# Changes to a minibinder against an Actinomycetota LAGLIDADG protein

A helical phenylalanine, flanked by nonpolar and charged side chains, marked the site on the target, a homing endonuclease LAGLIDADG domain-containing protein from Actinomycetota. All structures and binding effects described here were computed, not measured.

Target sequence: MALKLELSDERLLGELMNALARHGCLADRVAPNACRIVYPRAWTAREAQLELRFFVRAWQANHPGVQAVLSRYGPGPRVFSQRGIC

Starting minibinder, 83 residues: SEEEKERARKYLRELQEFLKGIKSSDFDIQYAKEGFKLTIEEIDELSPEELRRVARRLFRRLLRKAPPEFRPEIRRIKRKVLA

Predicted structure:
């Protein structure tokens, strides 16, 4: 399973992807403001979602005013809303 | 076990209070601070094994960057959480 991070400021996506790489996650650009993230296979999906929430919180603390939204990415219904429970 | 998670919850709350005294904008320290906070909030959603793995990674990140004077207490709490 893959995850997606979307930024409110597309100019920072490259910096975000570099930070994800240092965190040990593969990231591929999928839109001007978004990347797909493939986390380590040893992590469960729940672990990965939690770890990437840690990442987002820490990253946003160093980038005031920028929002990062974490959601699912990959096979399955495209209409999953990630702001709440589907 | 659930007893293991209850012990971890207790010591993770102690850690959270201790970390308030570490003032740093370092990414790894912020990651660990936010990580322990979220882990406490989500602890009921984690298996004991998942909790142990997540906590171990957070402690590694924290200890890599924490000022040396804070490390002994962080290690003490780590042993309690992961015992």
């Amino acid at each position: 399973m893959a995850l997606k991070l979307e930024l409110s400021d597309e100019r920072l996506l490259g910096e975000l992807m570099n930070a994800l790489a240092r965190h040990g996650c593969l990231a591929d650009r999928v839109a001007p403001n978004a990347c797909r993230i493939v986390y380590p296979r040893a992590w469960t999906a729940r672990e990965a979602q939690l770890e990437l929430r840690f990442f987002v919180r820490a990253w946003q603390a160093n980038h005031p005013g920028v929002q990062a939204v974490l959601s699912r990415y990959g096979p399955g219904p495209r209409v999953f809303s990630q702001r709440g429970i589907c | 076990s659930e007893e293991e998670k209850e012990r971890a919850r207790k010591y993770l709350r102690e850690l959270q209070e201790f970390l308030k005294g570490i003032k740093s904008s370092d990414f790894d320290i912020q990651y660990a601070k936010e990580g322990f906070k979220l882990t406490i909030e989500e602890i009921d959603e984690l298996s004991p094994e998942e909790l142990r793995r997540v906590a171990r990674r957070l402690f590694r990140r924290l200890l890599r960057k924490a000022p040396p004077e804070f490390r002994p207490e962080i290690r003490r709490i780590k042993r309690k959480v992961l015992a």

The binder's second and third helices lay against that phenylalanine, target F54. Each variant was made from the incumbent, the best design up to that point.

## Y31→I and E34→M

Binder Y31 hydrogen-bonded to target H23 and E51 and touched H23, F54, F55 and A58, while binder E34 formed a salt bridge with target R57. The predicted effect of replacing both was about neutral, and the starting design stayed. I31 touched only target F54, and M34 reached F54 and R57. Nonpolar contact may have offset the lost polar bonds.

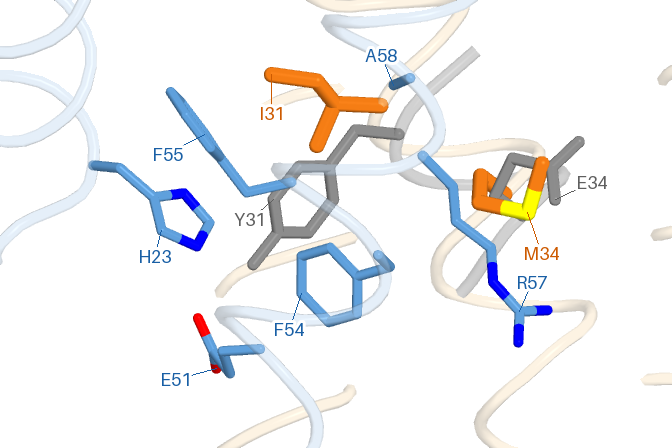
Y31→I and E34→M near target H23, E51, F54 and R57, with old side chains gray, new ones orange and target residues blue. Each close-up shows one of several predicted models, with close polar atoms joined by dashes; the discussion ignores those that don't recur across predictions.

## G35→W and T39→I

In helix 2, binder G35 grazed target F54, and T39 grazed L50 and F54. With both enlarged, the modelled interface deteriorated sharply. W35 met target F54, but binder V54 and L58 lost it, suggesting that the added bulk pushed helix 3 away.

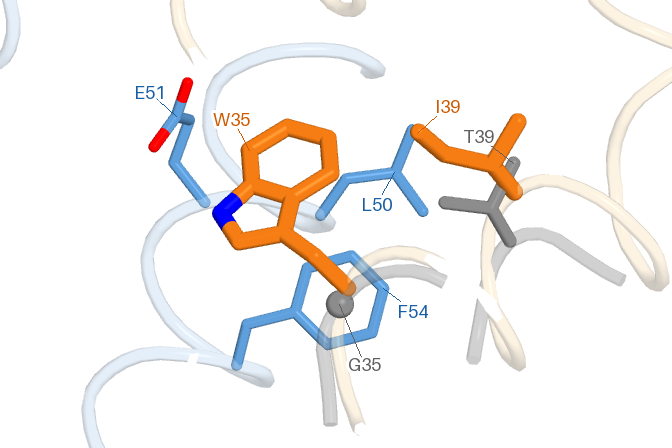
G35→W and T39→I beside target L50, E51 and F54.

## E42→Y and V54→I

Binder E42, in helix 2, touched target L50 and paired with target R53; binder V54, in helix 3, rested on target E47 and F54. The changes were predicted to stabilize the complex, and this variant became the incumbent.

Y42 gave up the salt bridge but kept target L50, reached loop residues Q82 and I85, and hydrogen-bonded to the R83 backbone. I54 kept the valine's partners. A ring tipped with a hydroxyl plausibly suited the loop, although neither change was tested alone.

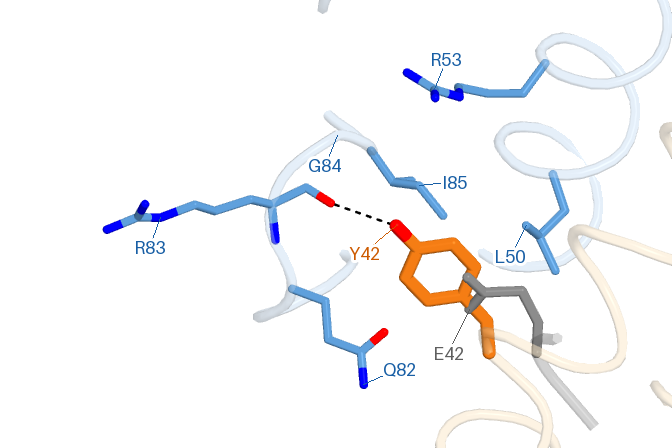
E42→Y with target L50, R53, Q82, R83 and I85.

## G35→A and R53→K

Binder G35 lay at the edge of target F54, and binder R53, in helix 3, leaned on target E47 in a salt bridge. The modelled interaction got much weaker. A35 touched target F54, and K53 kept the bridge without the packing, while binder Y42, E45 and L46 lost contacts. Even a methyl group may have crowded position 35, or lysine may have replaced arginine poorly.

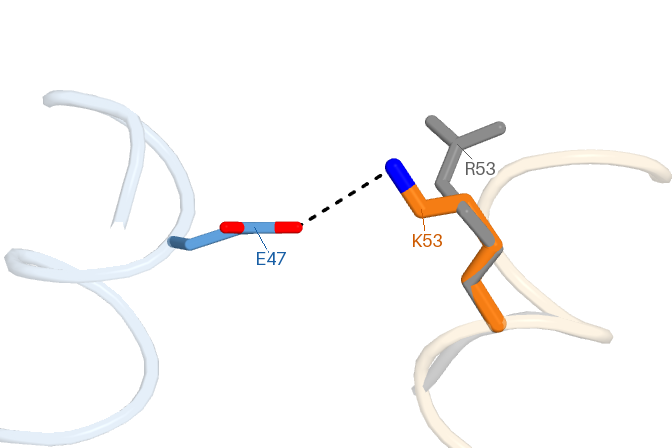
R53→K beside target E47, with the old binder laid onto the new pose.

## F27→N and R57→S

Binder F27, in helix 2, sat against target F55, A58 and W59. Binder R57, in helix 3, touched target W43 and formed salt bridges with E47 and E51. The predicted effect was strongly negative. The binder could not be placed reliably, perhaps because an aromatic anchor and a complementary charge had been removed together.

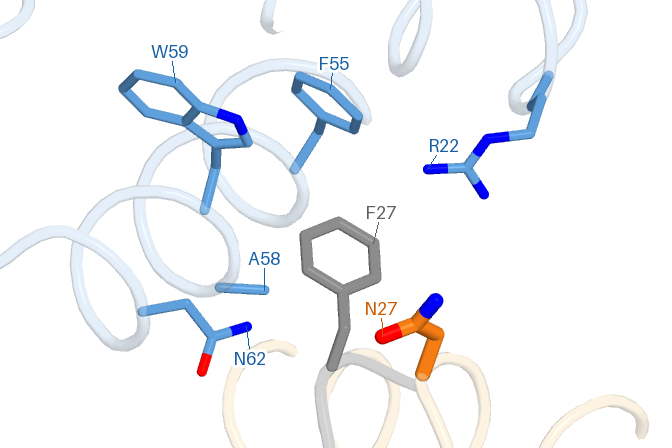
F27→N with target F55, A58 and W59.

## E45→H and R53→T

Binder E45, at the end of helix 2, touched target F80, hydrogen-bonded to S81 and made a backbone hydrogen bond with R46. Binder R53 paired with target E47. This variant was expected to reduce affinity greatly. H45 kept only the backbone bond, and T53 touched target W43 instead of E47. The loss of polar pairing at either position could have been responsible.

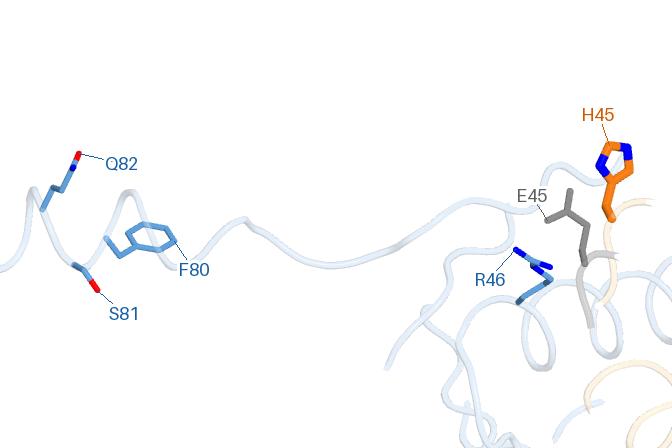
E45→H near target R46, F80, S81 and Q82.

## G21→Q

Binder G21, in helix 1, had no lasting contact with the target. The predicted effect of glutamine was positive, and the change was carried forward. Q21 had no persistent target partner either, so contacts did not explain the gain. Glutamine favors helices more than glycine does and may have steadied the binder's fold.

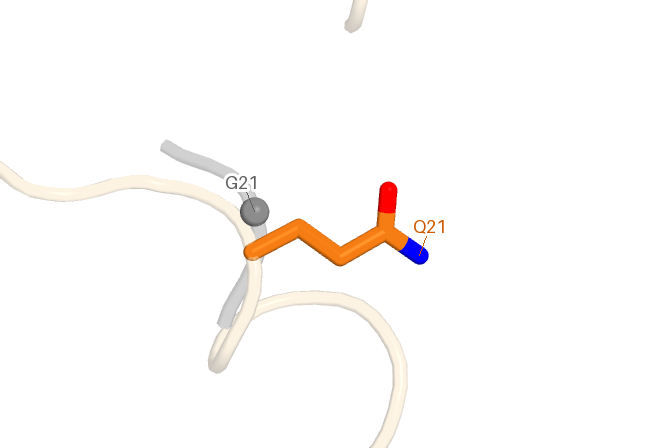
G21→Q, with no target residue close enough to be drawn.

## Y31→E and L38→M

Binder Y31 bonded to target H23 and E51 amid F54, F55 and A58, while binder L38, also in helix 2, lay against target R53, F54 and R57. The pair was predicted to destabilize the complex severely. E31 kept a bond to target H23 but none to E51, and M38 added target L50. A carboxylate among nonpolar residues and near target E51 was a likely liability, though methionine may have contributed.

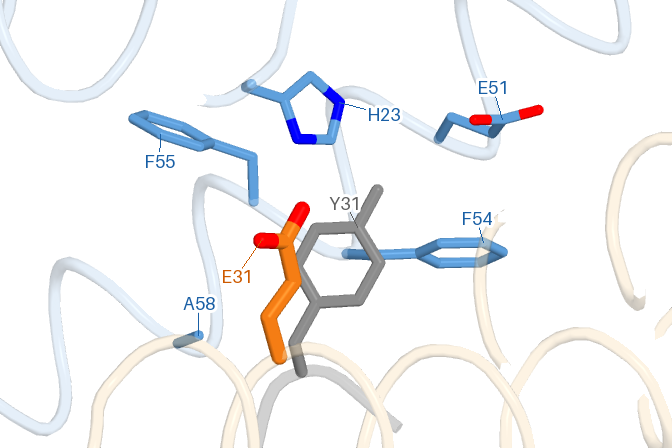
Y31→E among target H23, E51, F54, F55 and A58.

## F27→H and E41→P

Binder F27 covered target F55, A58 and W59, whereas binder E41 only brushed target Q82. The modelled interface deteriorated markedly. H27 retained just target F55, P41 had no stable partner, and binder Y42 lost target F80 and Q82. The more polar ring probably fitted the patch poorly, and proline may have distorted helix 2.

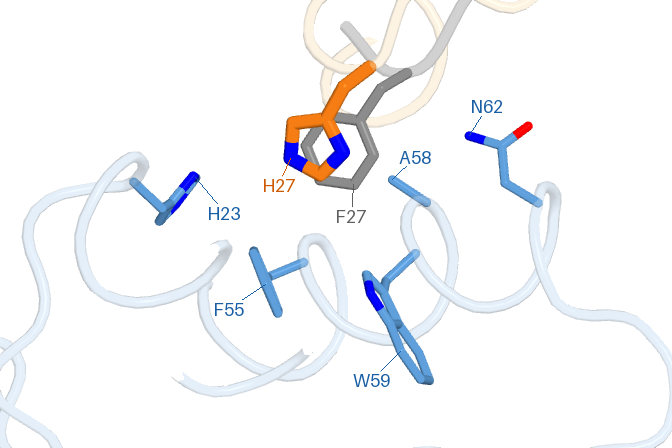
F27→H near target H23, F55, A58 and W59.

## F27→T and L46→A

These changes shortened binder F27, on target F55, A58 and W59, and binder L46, a loop residue touching target L50 and F80. The modelled interaction became far weaker. No dependable binding arrangement emerged, possibly because nonpolar surface had been stripped from both ends of the interface.

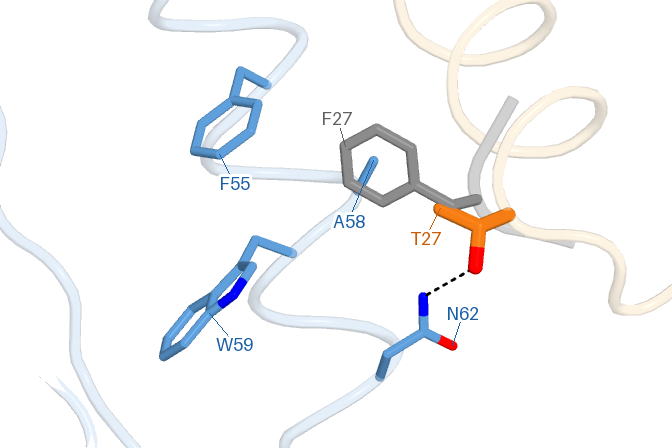
F27→T beside target F55, A58, W59 and N62.

## E34→Q and L38→A

Binder E34 formed a salt bridge with target R57, and binder L38 contacted target R53, F54 and R57. A large negative effect was predicted. Q34 still touched target R57 without the charge pairing, and A38 reached only F54. Either the missing charge or a gap left by leucine could have loosened the middle of the interface.

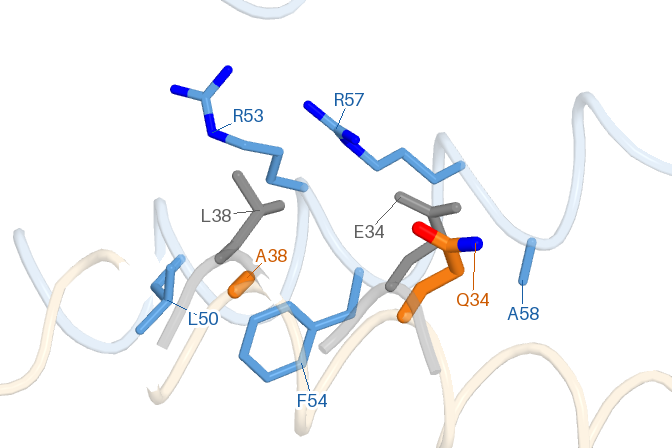
L38→A and E34→Q with target R53, F54 and R57.

## E50→A

Binder E50, in helix 3, hydrogen-bonded to target T44 and paired with R46, but also lay against the like-charged target E47. Alanine was expected to reduce affinity substantially. A50 touched only target E47, and farther away binder Y31 lost bonds to target H23 and the E51 backbone. The glutamate's polar bonds apparently outweighed any repulsion.

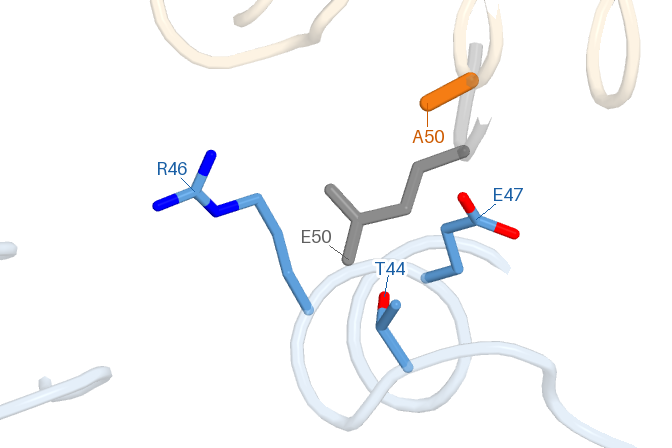
E50→A beside target T44, R46 and E47.

## F27→L and I54→N

Binder F27 rested on target F55, A58 and W59, and binder I54 on target E47 and F54. Replacing them was predicted to destabilize the complex greatly. The resulting model was too uncertain to assign contacts. Leucine may have lacked the ring's broad face, or asparagine may have been too polar beside target F54.

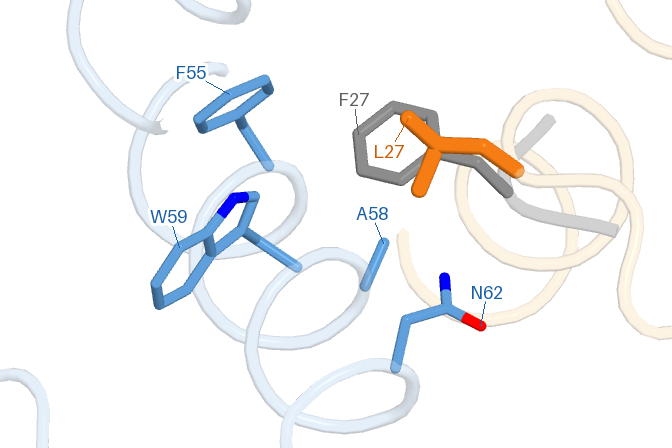
F27→L near target F55, A58, W59 and N62.

## R61→L

Binder R61, in helix 3, hydrogen-bonded to target H23. With leucine there, the modelled interaction got much weaker. L61 made no sustained contact, binder Y31 lost target A58, and binder Y42 lost target Q82 and I85. New contacts from binder R53 and R57 to target W43 and Y39, respectively, did not compensate. The long hydrogen-bond donor had probably helped to orient the binder.

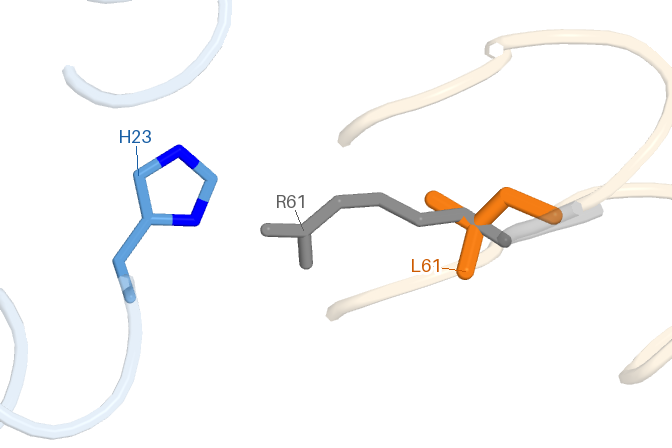
R61→L beside target H23.

## E2→R and Q30→I

Binder E2, in helix 1, had no regular target partner, while Q30, in helix 2, touched target A58. The changes were expected to enhance affinity, and both entered the incumbent. R2 likewise stayed out of the interface, but I30 spanned target A58 and A61. A nonpolar side chain plausibly suited these alanines, although an indirect contribution from R2 could not be excluded.

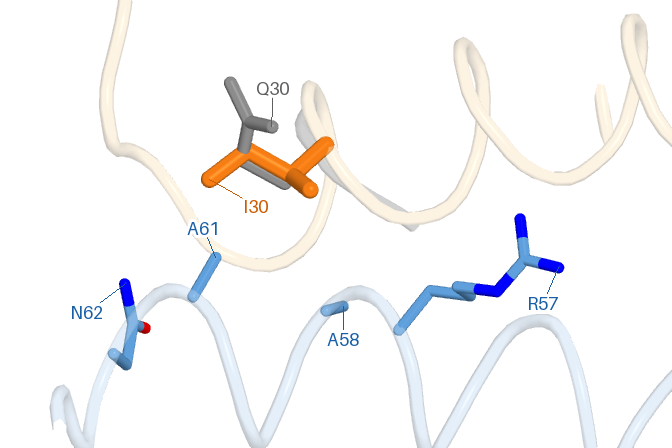
Q30→I with target R57, A58, A61 and N62.

## Y31→T and R61→N

In this incumbent, binder Y31 hydrogen-bonded to target E51 and touched F54, F55 and A58, while binder R61 bonded to target H23. The modelled interface deteriorated steeply. T31 kept only target F54, and N61 had no consistent contact. Asparagine was probably too short to reach target H23, echoing the bond lost with leucine. The share due to threonine remained unclear.

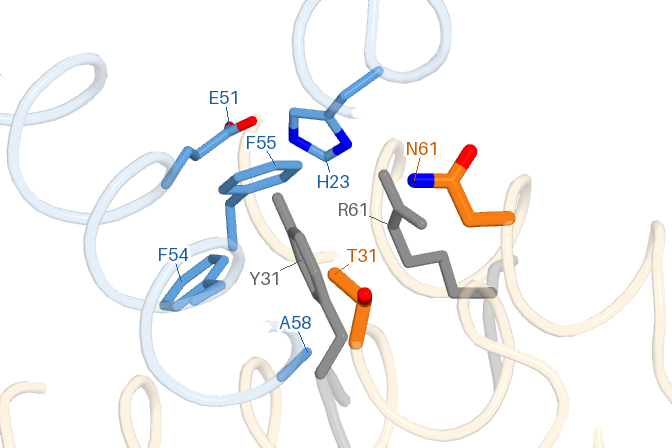
Y31→T and R61→N near target H23, E51, F54, F55 and A58.

## The final design and what the target wants

The best design was the E2→R and Q30→I variant, which also carried G21→Q, E42→Y and V54→I. Its modelled interaction was far stronger than that of the starting design, and its interface was predicted with confidence.

Final sequence: SREEKERARKYLRELQEFLKQIKSSDFDIIYAKEGFKLTIEYIDELSPEELRRIARRLFRRLLRKAPPEFRPEIRRIKRKVLA

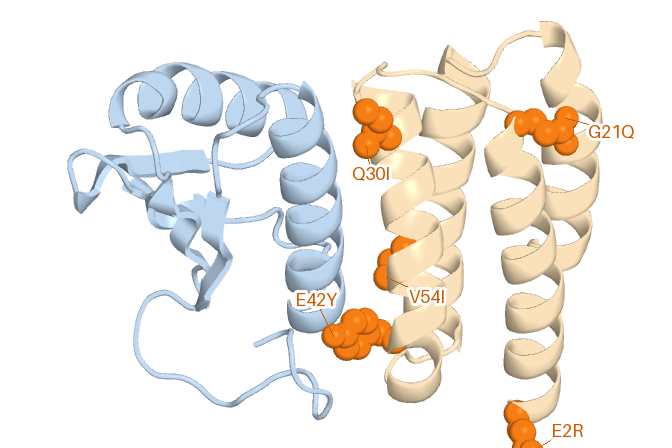
The final complex, with the target pale blue, the binder pale orange and side chains that differ from the start as orange spheres.

The predictions favored a largely nonpolar core, with binder Y31, L38, I54 and L58 around target F54. On one side, they favored phenylalanine at binder position 27 against target F55, A58 and W59, with isoleucine at 30 over the target's alanines. On the other, they favored binder Y42 and L46 against target L50 and the nearby loop. These preferences were inferred from contacts and paired changes, so individual contributions remained uncertain.

Single changes gave clearer support for an acid at binder position 50, facing target T44 and R46, for arginine at 61, reaching target H23, and for glutamine over glycine at 21. The favored design also kept binder E34 opposite target R57, binder E45 on target S81, and binder R53 and R57 at the acidic patch of target E47 and E51.

The predictions disfavored variants that enlarged binder G35, put proline in helix 2, shortened the nonpolar anchors or removed the polar bonds of helix 3. At binder position 31, isoleucine was tolerated alongside M34, whereas variants carrying glutamate or threonine were not.